The target was a bacterial DUF2835 family protein: MFVRLAISQEELLRLYRGSARTVSALAEDGRRIRFPADALRRLVTDKGVYGQFVIEFDDQHKLVSIQPSSKG

The starting binder was a nanobody (VHH) of 119 residues: QVQLQESGGGLVQAGGSLRLSCAASGTIGRVLYEGWYRQAPGKQREWVAGIIFGKLILYADFVKGRFTISRDNAKNTVFLQMNSLKPEDTAVYYCNRQESSLSPEDDPWGKGTQVTVSS

Predicted complex (target, then binder):
């Protein structure tokens, strides 16, 4: 599943100041997905979280992986 | 569980400096967010600075250039270096820590440290 993330520094700040534990995003196919906020740890930069990512879920809808798309 | 203790507050003249510390102790988990807040009498608590994932540092607009947040990973301590202090910086300063294994209602807050800036 592909998702494009565009989470600014300010939005990240609101998420964590608000004690968020999950991130909600729109996948490229228009479906809303949710995954653990801690999964952003390896993706965050000084600009925020930007780019296209490949997300894998198991049969129980738990996050398996999220990683940058090699073409993005 | 994790407990937070602020220290380093006090009375200082305008233009002076203070260094606040927030020491985490107990069973330390995986950090999501560490932040400093302040509350002056009769005002709502306001955000000052924060660190996301121990990496991304952000400041409130009013801080610009005067305060610096940092952390010592080995000691699980977060600092707030406050320079060029103004009377309007007078408040109780609180620290907060969020961990991935805690529910939001269990995220610890410190008891606060008083900062008083005289003109």
């Amino acid at each position: 599943m592909f998702v494009r993330l565009a989470i600014s520094q300010e939005e990240l700040l609101r998420l964590y100041r608000g004690s968020a534990r999950t991130v909600s995003a729109l996948a490229e196919d228009g479906r809303r997905i949710r995954f653990p906020a801690d999964a952003l740890r390896r993706l965050v930069t000084d600009k925020g979280v930007y780019g296209q990512f490949v997300i894998e879920f198991d049969d129980q809808h738990k996050l398996v992986s999220i990683q940058p798309s090699s073409k993005g | 569980q994790v407990q937070l203790q602020e220290s380093g507050g006090g009375l200082v003249q305008a233009g002076g400096s203070l260094r606040l510390s927030c020491a985490a102790s107990g069973t330390i988990g995986r950090v999501l967010y560490e932040g400093w807040y302040r509350q002056a009498p009769g005002k709502q608590r306001e955000w000052v600075a924060g660190i996301i994932f121990g990496k991304l540092i952000l400041y409130a607009d009013f801080v610009k250039g005067r305060f610096t947040i940092s952390r010592d990973n080995a000691k699980n301590t977060v600092f707030l270096q406050m320079n060029s202090l103004k009377p309007e910086d007078t408040a109780v300063y609180y620290c907060n820590r969020q961990e991935s294994s805690l529910s939001p209602e269990d995220d610890p807050w410190g008891k606060g440290t008083q900062v008083t800036v005289s003109s």

The site comprised two largely helical stretches of the target. One presented Gln9, Leu12, Leu13, Tyr16 and Arg17 and led into a loop bearing Ser19 and Arg21; the other presented Asp38, Leu40, Arg41 and Val44. Of the nanobody's three binding loops, CDR1 lay against target Tyr16, Asp38 and Arg41, CDR2 covered the nonpolar residues of both stretches, and CDR3 ran past target Arg21. Residues are numbered sequentially along each chain, not by an antibody scheme.

All structures and changes in binding were computed by a predictive model, with nothing measured at the bench. Each round mutated the current lead, initially the starting nanobody.

## Round 1: Position 32

Mutating leucine 32 to aspartate in CDR1 gave a better predicted binder. The leucine had rested against target Tyr16, Arg21 and Asp38, highly charged surroundings for a hydrocarbon side chain. Aspartate kept the contact with Tyr16 and formed a salt bridge to target Arg41. That pairing apparently outweighed both the nearby negative charge of target Asp38 and the loss of binder Arg30's salt bridge to it. The variant became the current lead.

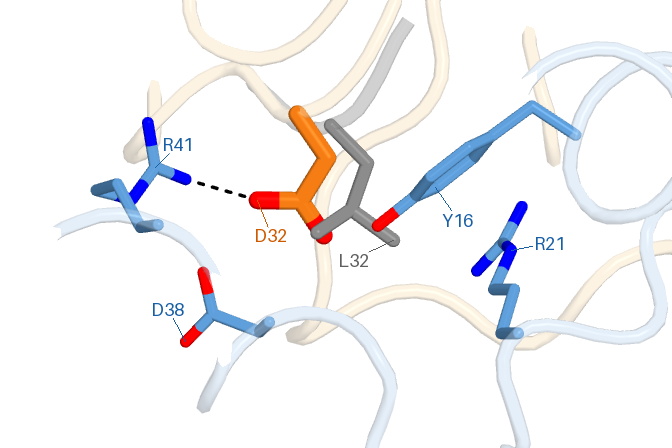
Leucine 32 to aspartate, with the old side chain in gray, the new one in orange, and target Tyr16, Arg21, Asp38 and Arg41 in blue. Only one of the repeated predictions is pictured each time, with dashes for its possible hydrogen bonds; only those that persist from model to model count as bonds in the text.

## Round 2: Positions 30, 53 and 103

Arginine 30 to tyrosine, phenylalanine 53 to glutamine and serine 103 to phenylalanine were together predicted to be severely damaging. The variant could not be placed reliably on the target and was dropped. In the lead, Phe53 of CDR2 lay among target Tyr16, Asp38, Leu40, Arg41 and Val44, while binder Arg30 leaned on target Arg41 and binder Ser103 only grazed target Arg21. Replacing the well-packed ring with a polar amide was a plausible cause, but the three effects could not be separated.

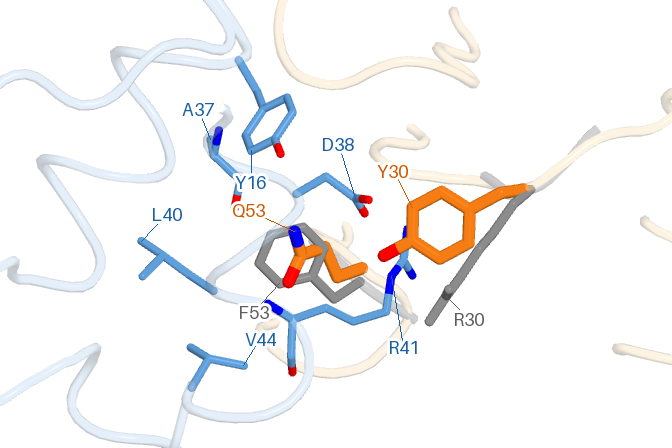
Phenylalanine 53 to glutamine and arginine 30 to tyrosine, overlaid on the earlier pose near target Tyr16, Asp38, Arg41 and Val44.

## Round 3: Position 55

Lysine 55 to arginine, in CDR2, was predicted to be tolerated, without clear gain. Lysine had touched target Val44 and hydrogen-bonded to the backbone of target Arg41; arginine bonded to the Val44 backbone instead. Binder Arg30 regained its salt bridge to target Asp38, while binder Leu56 left target Asp46. The exchanges seemed to balance, and the lead was unchanged.

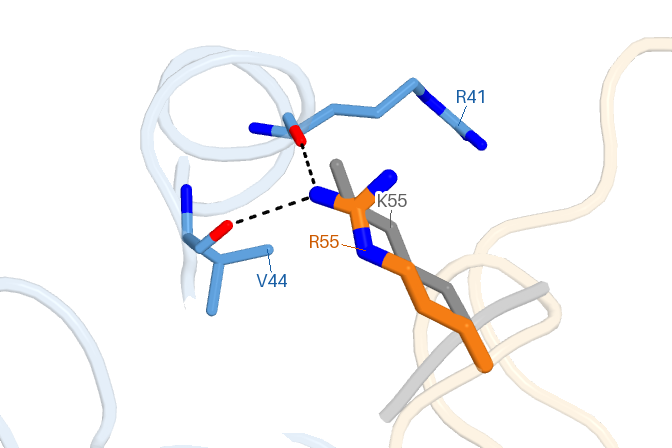
Lysine 55 to arginine beside target Arg41 and Val44.

## Round 4: Position 98

The modelled interface held steady on mutation of glutamine 98 to serine in CDR3. Serine kept a hydrogen bond to target Arg21 but gave up glutamine's packing against target Tyr16 and Arg21 and its bond to the Tyr16 backbone. That bond therefore appeared dispensable, although new contact between binder Tyr33 and target Leu13 may have compensated. Serine was not adopted.

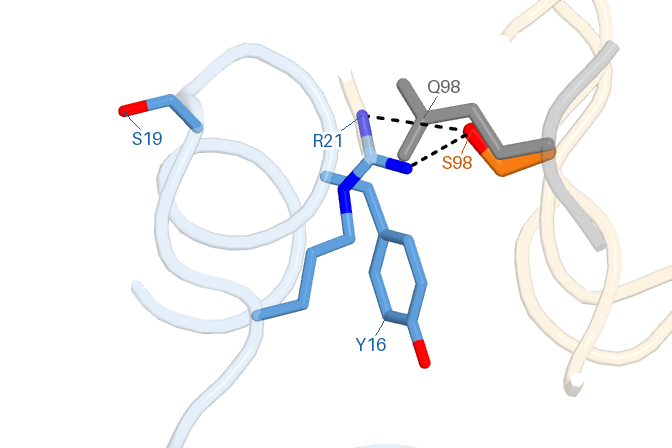
Glutamine 98 to serine with target Tyr16, Ser19 and Arg21.

## Round 5: Position 33

Changing tyrosine 33 to glutamate produced a far poorer predicted binder, with no dependable placement on the target. This CDR1 tyrosine had packed against target Tyr16. Glutamate offers no aromatic surface and is costly to remove from water, which probably made it a poor partner for that ring. The lead kept Tyr33.

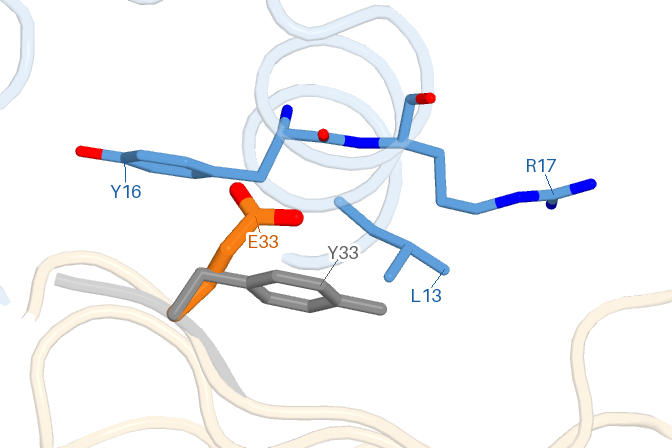
Tyrosine 33 to glutamate, overlaid on the earlier pose with target Leu13, Tyr16 and Arg17.

## Round 6: Positions 52, 99 and 102

With isoleucine 52 to phenylalanine, glutamate 99 to aspartate and leucine 102 to tryptophan, the modelled interface deteriorated sharply. Ile52 of CDR2 had fitted against target Leu12, Leu13 and Tyr16. In CDR3, Glu99 had brushed target Arg21, and Leu102 had bonded to it through the binder's backbone. The larger rings may have crowded the interface, but the new arrangement was too uncertain to interpret, and the set was discarded.

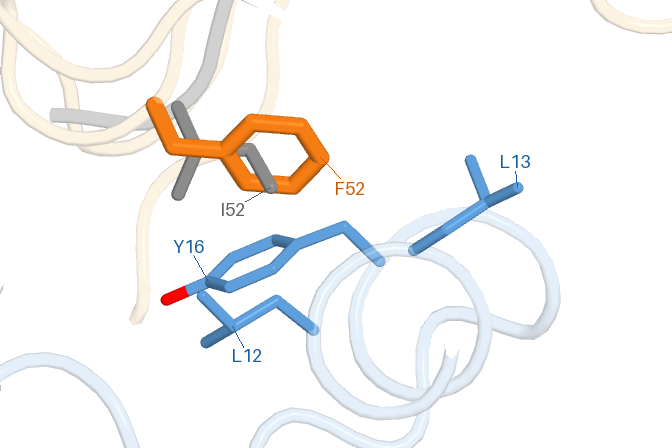
Isoleucine 52 to phenylalanine beside target Leu12, Leu13 and Tyr16.

## Round 7: Positions 98, 103 and 104

Three CDR3 mutations, glutamine 98 to proline, serine 103 to phenylalanine and proline 104 to arginine, made a much poorer predicted binder. No trustworthy complex emerged, and the lead stood. All three original residues had lain near target Arg21, with binder Pro104 also touching target Ser19. Adding one proline and removing another could have reshaped the loop, and the new arginine could have repelled Arg21, but neither explanation was tested alone.

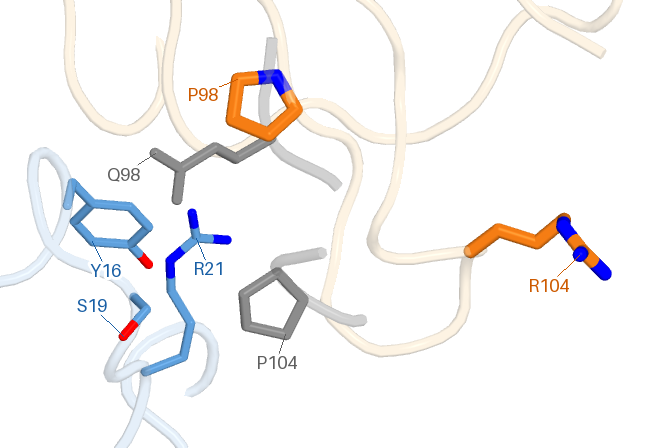
Glutamine 98 to proline and proline 104 to arginine with target Tyr16, Ser19 and Arg21.

## Round 8: Positions 31, 55 and 58

Valine 31 to isoleucine, lysine 55 to arginine and leucine 58 to histidine were jointly predicted to be advantageous. In CDR2, His58 preserved leucine's packing against target Gln9 and Leu13, and its polar ring added a hydrogen bond to Gln9. Binder Arg55 now reached the target backbone at both Arg41 and Val44, while Ile31 of CDR1 kept valine's backbone bond to Arg41.

Elsewhere, binder Asp32 gained a hydrogen bond to target Tyr16, binder Phe53 reached target Leu12, and binder Arg30 again paired with target Asp38. Arg55 alone had been neutral in round 3, and the gain could not be assigned to any one mutation. All three entered the current lead.

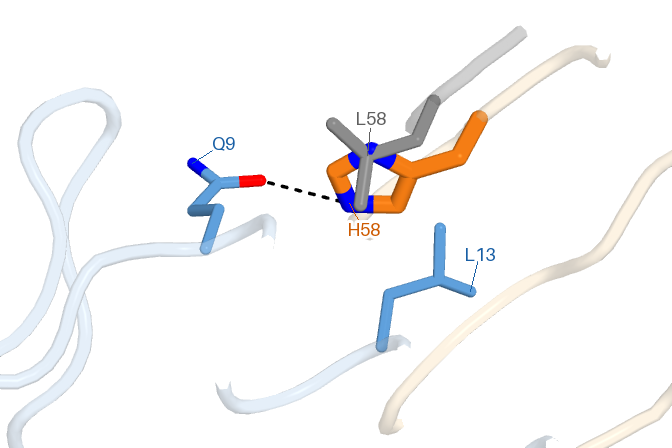
Leucine 58 to histidine beside target Gln9 and Leu13.

## Round 9: Position 32

Aspartate 32 to threonine was predicted to be highly damaging. Threonine still touched target Tyr16 and Asp38, but the salt bridge to target Arg41 and the hydrogen bond to Tyr16 disappeared, and binder Phe53 and Arg55 also lost contacts. Relief from the like charge of Asp38 seemed small compensation, and aspartate stayed.

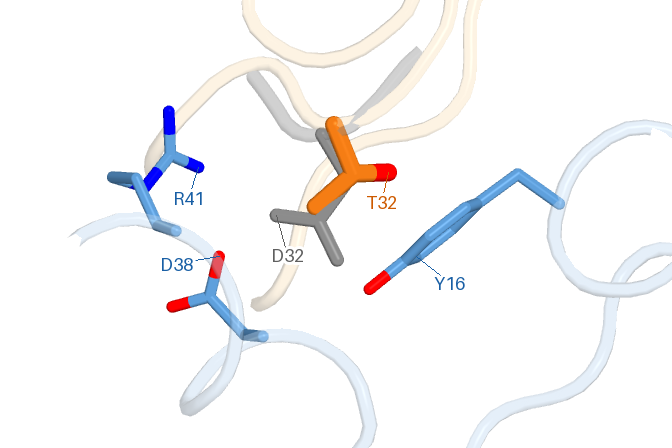
Aspartate 32 to threonine with target Tyr16, Asp38 and Arg41.

## Round 10: Positions 52, 56 and 103

Combining isoleucine 52 to glycine, leucine 56 to aspartate and serine 103 to asparagine yielded a far poorer predicted binder whose position could not be settled. Binder Ile52 had covered target Leu12, Leu13 and Tyr16, and binder Leu56 had met target Gln9 and Val44. Stripping these nonpolar side chains from CDR2 probably hurt, although the change at binder Ser103, whose backbone had bonded to target Arg21, could have contributed. None was retained.

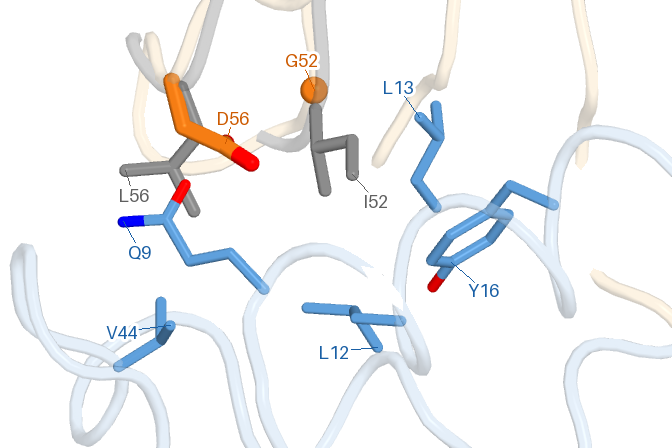
Isoleucine 52 to glycine and leucine 56 to aspartate, overlaid on the earlier pose with target Gln9, Leu12, Leu13, Tyr16 and Val44.

## Round 11: Position 107

On mutation of aspartate 107 to lysine, the modelled interface deteriorated. The CDR3 aspartate had formed a salt bridge with target Arg21, whereas lysine found no stable partner, and binder Gln98 lost its own hydrogen bond to Arg21. The result suggested a preference for negative charge opposite this arginine, and the lead kept Asp107.

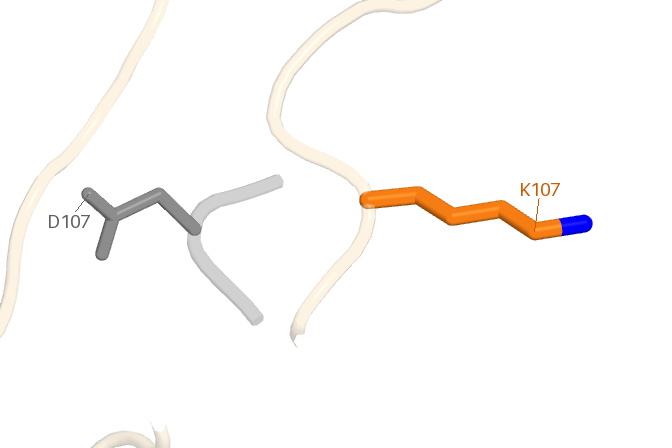
Aspartate 107 to lysine, with the old binder overlaid on the new pose and no target residue near enough to draw.

## Round 12: Position 32

Aspartate 32 to arginine made the nanobody a much poorer predicted binder. Arginine still touched target Tyr16 and found a hydrogen bond to the backbone of target Ala20, but it forfeited the salt bridge to target Arg41 and brought positive charge close to target Arg21. Binder Leu56 and His58 also lost interactions with target Gln9. The reversed charge appeared ill suited to a position between two arginines, and it was rejected.

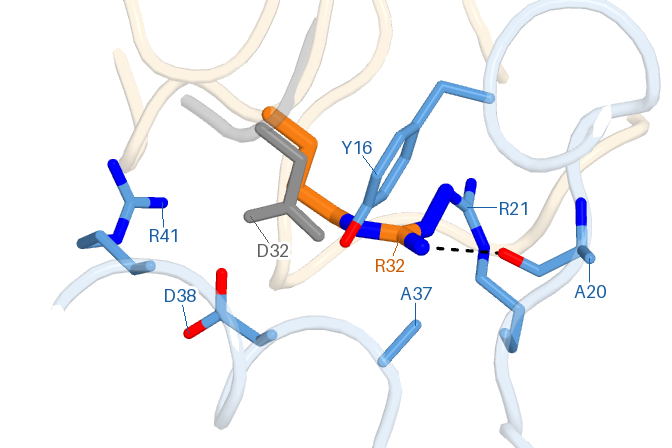
Aspartate 32 to arginine among target Tyr16, Ala20, Arg21, Asp38 and Arg41.

## Round 13: Position 98

Changing glutamine 98 to methionine improved the modelled interface. Glutamine's hydrogen bonds gave way to packing against target Tyr16, Ser19 and Arg21, and a backbone bond to Arg21 passed from binder Ser103 to Glu99. Serine had already suggested that the bond to Tyr16 was expendable. Flexible, nonpolar methionine probably made a better fit to the tyrosine ring and the hydrocarbon stem of the arginine. This variant became the current lead.

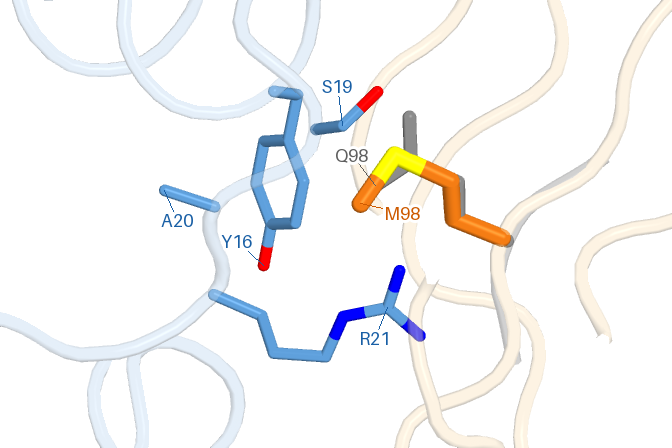
Glutamine 98 to methionine with target Tyr16, Ser19, Ala20 and Arg21.

## Round 14: Position 101

Serine 101 to tyrosine left predicted binding about the same. The CDR3 serine had made no lasting contact, and the longer tyrosine reached target Pro36, but binder Pro104 came away from target Arg21. One contact may simply have offset the other, and the mutation was not carried forward.

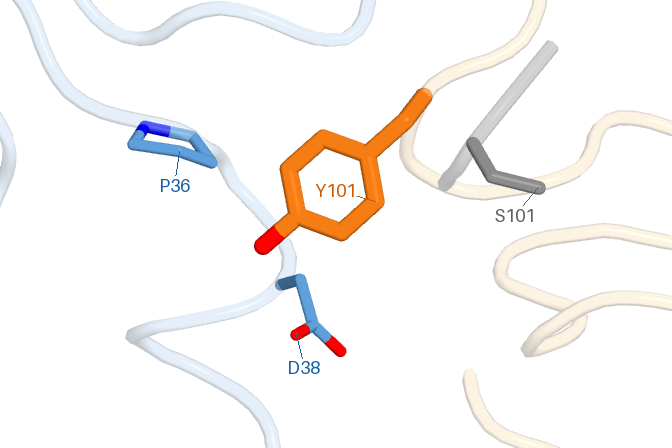
Serine 101 to tyrosine near target Pro36 and Asp38.

## Round 15: Position 53

Phenylalanine 53 to isoleucine was predicted to be very damaging, leaving no reliable model of the complex. The CDR2 ring had spanned both stretches of the target, from Leu12 and Tyr16 to Asp38, Leu40, Arg41 and Val44. Since isoleucine is also hydrophobic, the ring's reach and flat shape were probably what mattered. Phe53 remained in the lead.

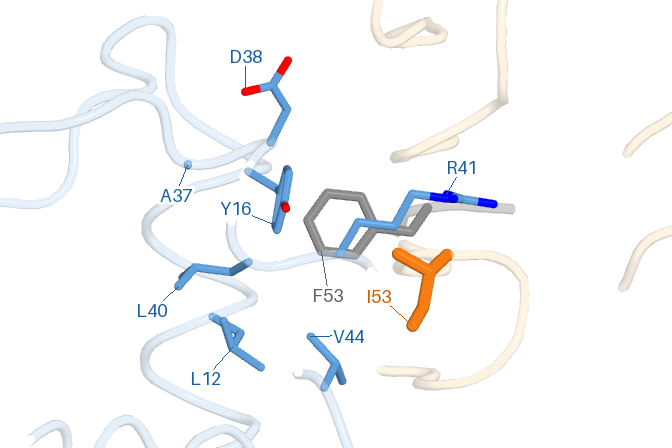
Phenylalanine 53 to isoleucine among target Leu12, Tyr16, Asp38, Leu40, Arg41 and Val44.

## Round 16: Position 52

Shortening isoleucine 52 to valine gave a poorer predicted binder. Valine touched the same target residues, Leu12, Leu13 and Tyr16, so its contacts alone did not explain the result. It may have filled the space less snugly. Farther off, binder His58 lost its hydrogen bond to target Gln9, while binder Tyr37 gained one to the backbone of target Arg17. Isoleucine was retained.

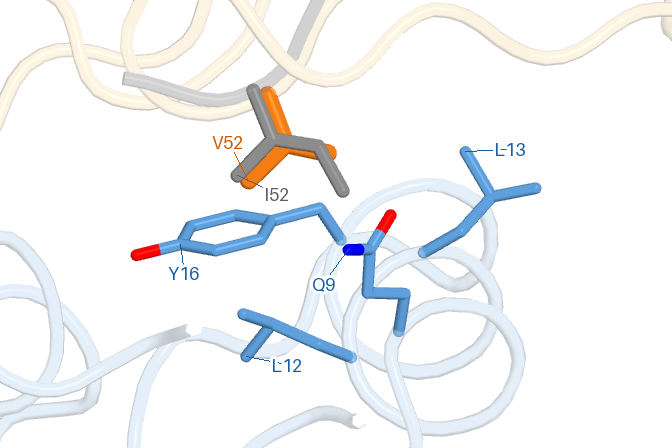
Isoleucine 52 to valine with target Gln9, Leu12, Leu13 and Tyr16.

## Round 17: Position 32

After mutation of aspartate 32 to glycine, the modelled interface deteriorated greatly. Lacking a side chain, glycine only skimmed target Tyr16, Asp38 and Arg41, and it may also have loosened CDR1. Like leucine, threonine and arginine, it could not form a salt bridge with Arg41, the likeliest shared reason that all four trailed aspartate. The lead was unchanged.

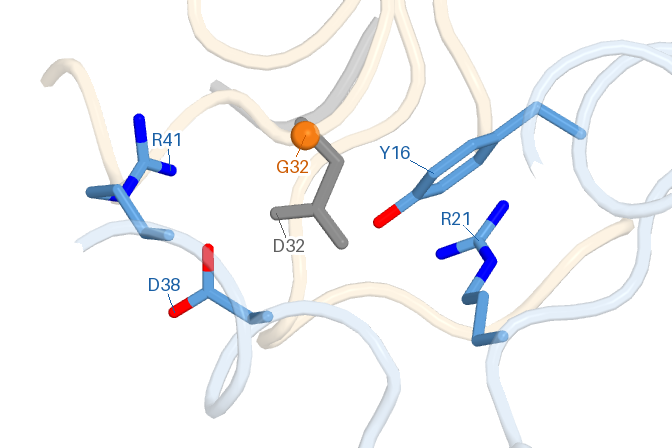
Aspartate 32 to glycine with target Tyr16, Arg21, Asp38 and Arg41.

## The resulting design

The best design overall was the lead from round 13: QVQLQESGGGLVQAGGSLRLSCAASGTIGRIDYEGWYRQAPGKQREWVAGIIFGRLIHYADFVKGRFTISRDNAKNTVFLQMNSLKPEDTAVYYCNRMESSLSPEDDPWGKGTQVTVSS

It carried valine 31 to isoleucine, leucine 32 to aspartate, lysine 55 to arginine, leucine 58 to histidine and glutamine 98 to methionine. It was a far better predicted binder than the starting nanobody, and its interface was modelled with confidence.

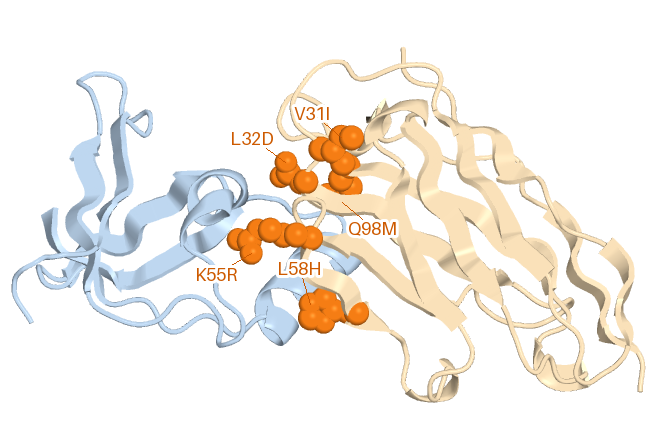
The final complex, with the target in pale blue, the binder in pale orange and the side chains that differ from the start as orange spheres.

The predictions favored a binder that surrounded target Tyr16 and the adjoining nonpolar surface with closely fitting side chains: aromatic rings at binder positions 33 and 53, isoleucine at 52 and methionine at 98. They also favored aspartates at binder positions 32 and 107, facing target Arg41 and Arg21 respectively. Binder Ile31, Arg55 and His58 were supported as a group, whereas a larger residue at 101 brought no net benefit.

The changes to avoid, by the same predictions, were removing the negative charge at binder position 32, reversing it at 32 or 107, exchanging the ring at 33 for an acid, and substituting smaller side chains at 52 or 53, even hydrophobic ones.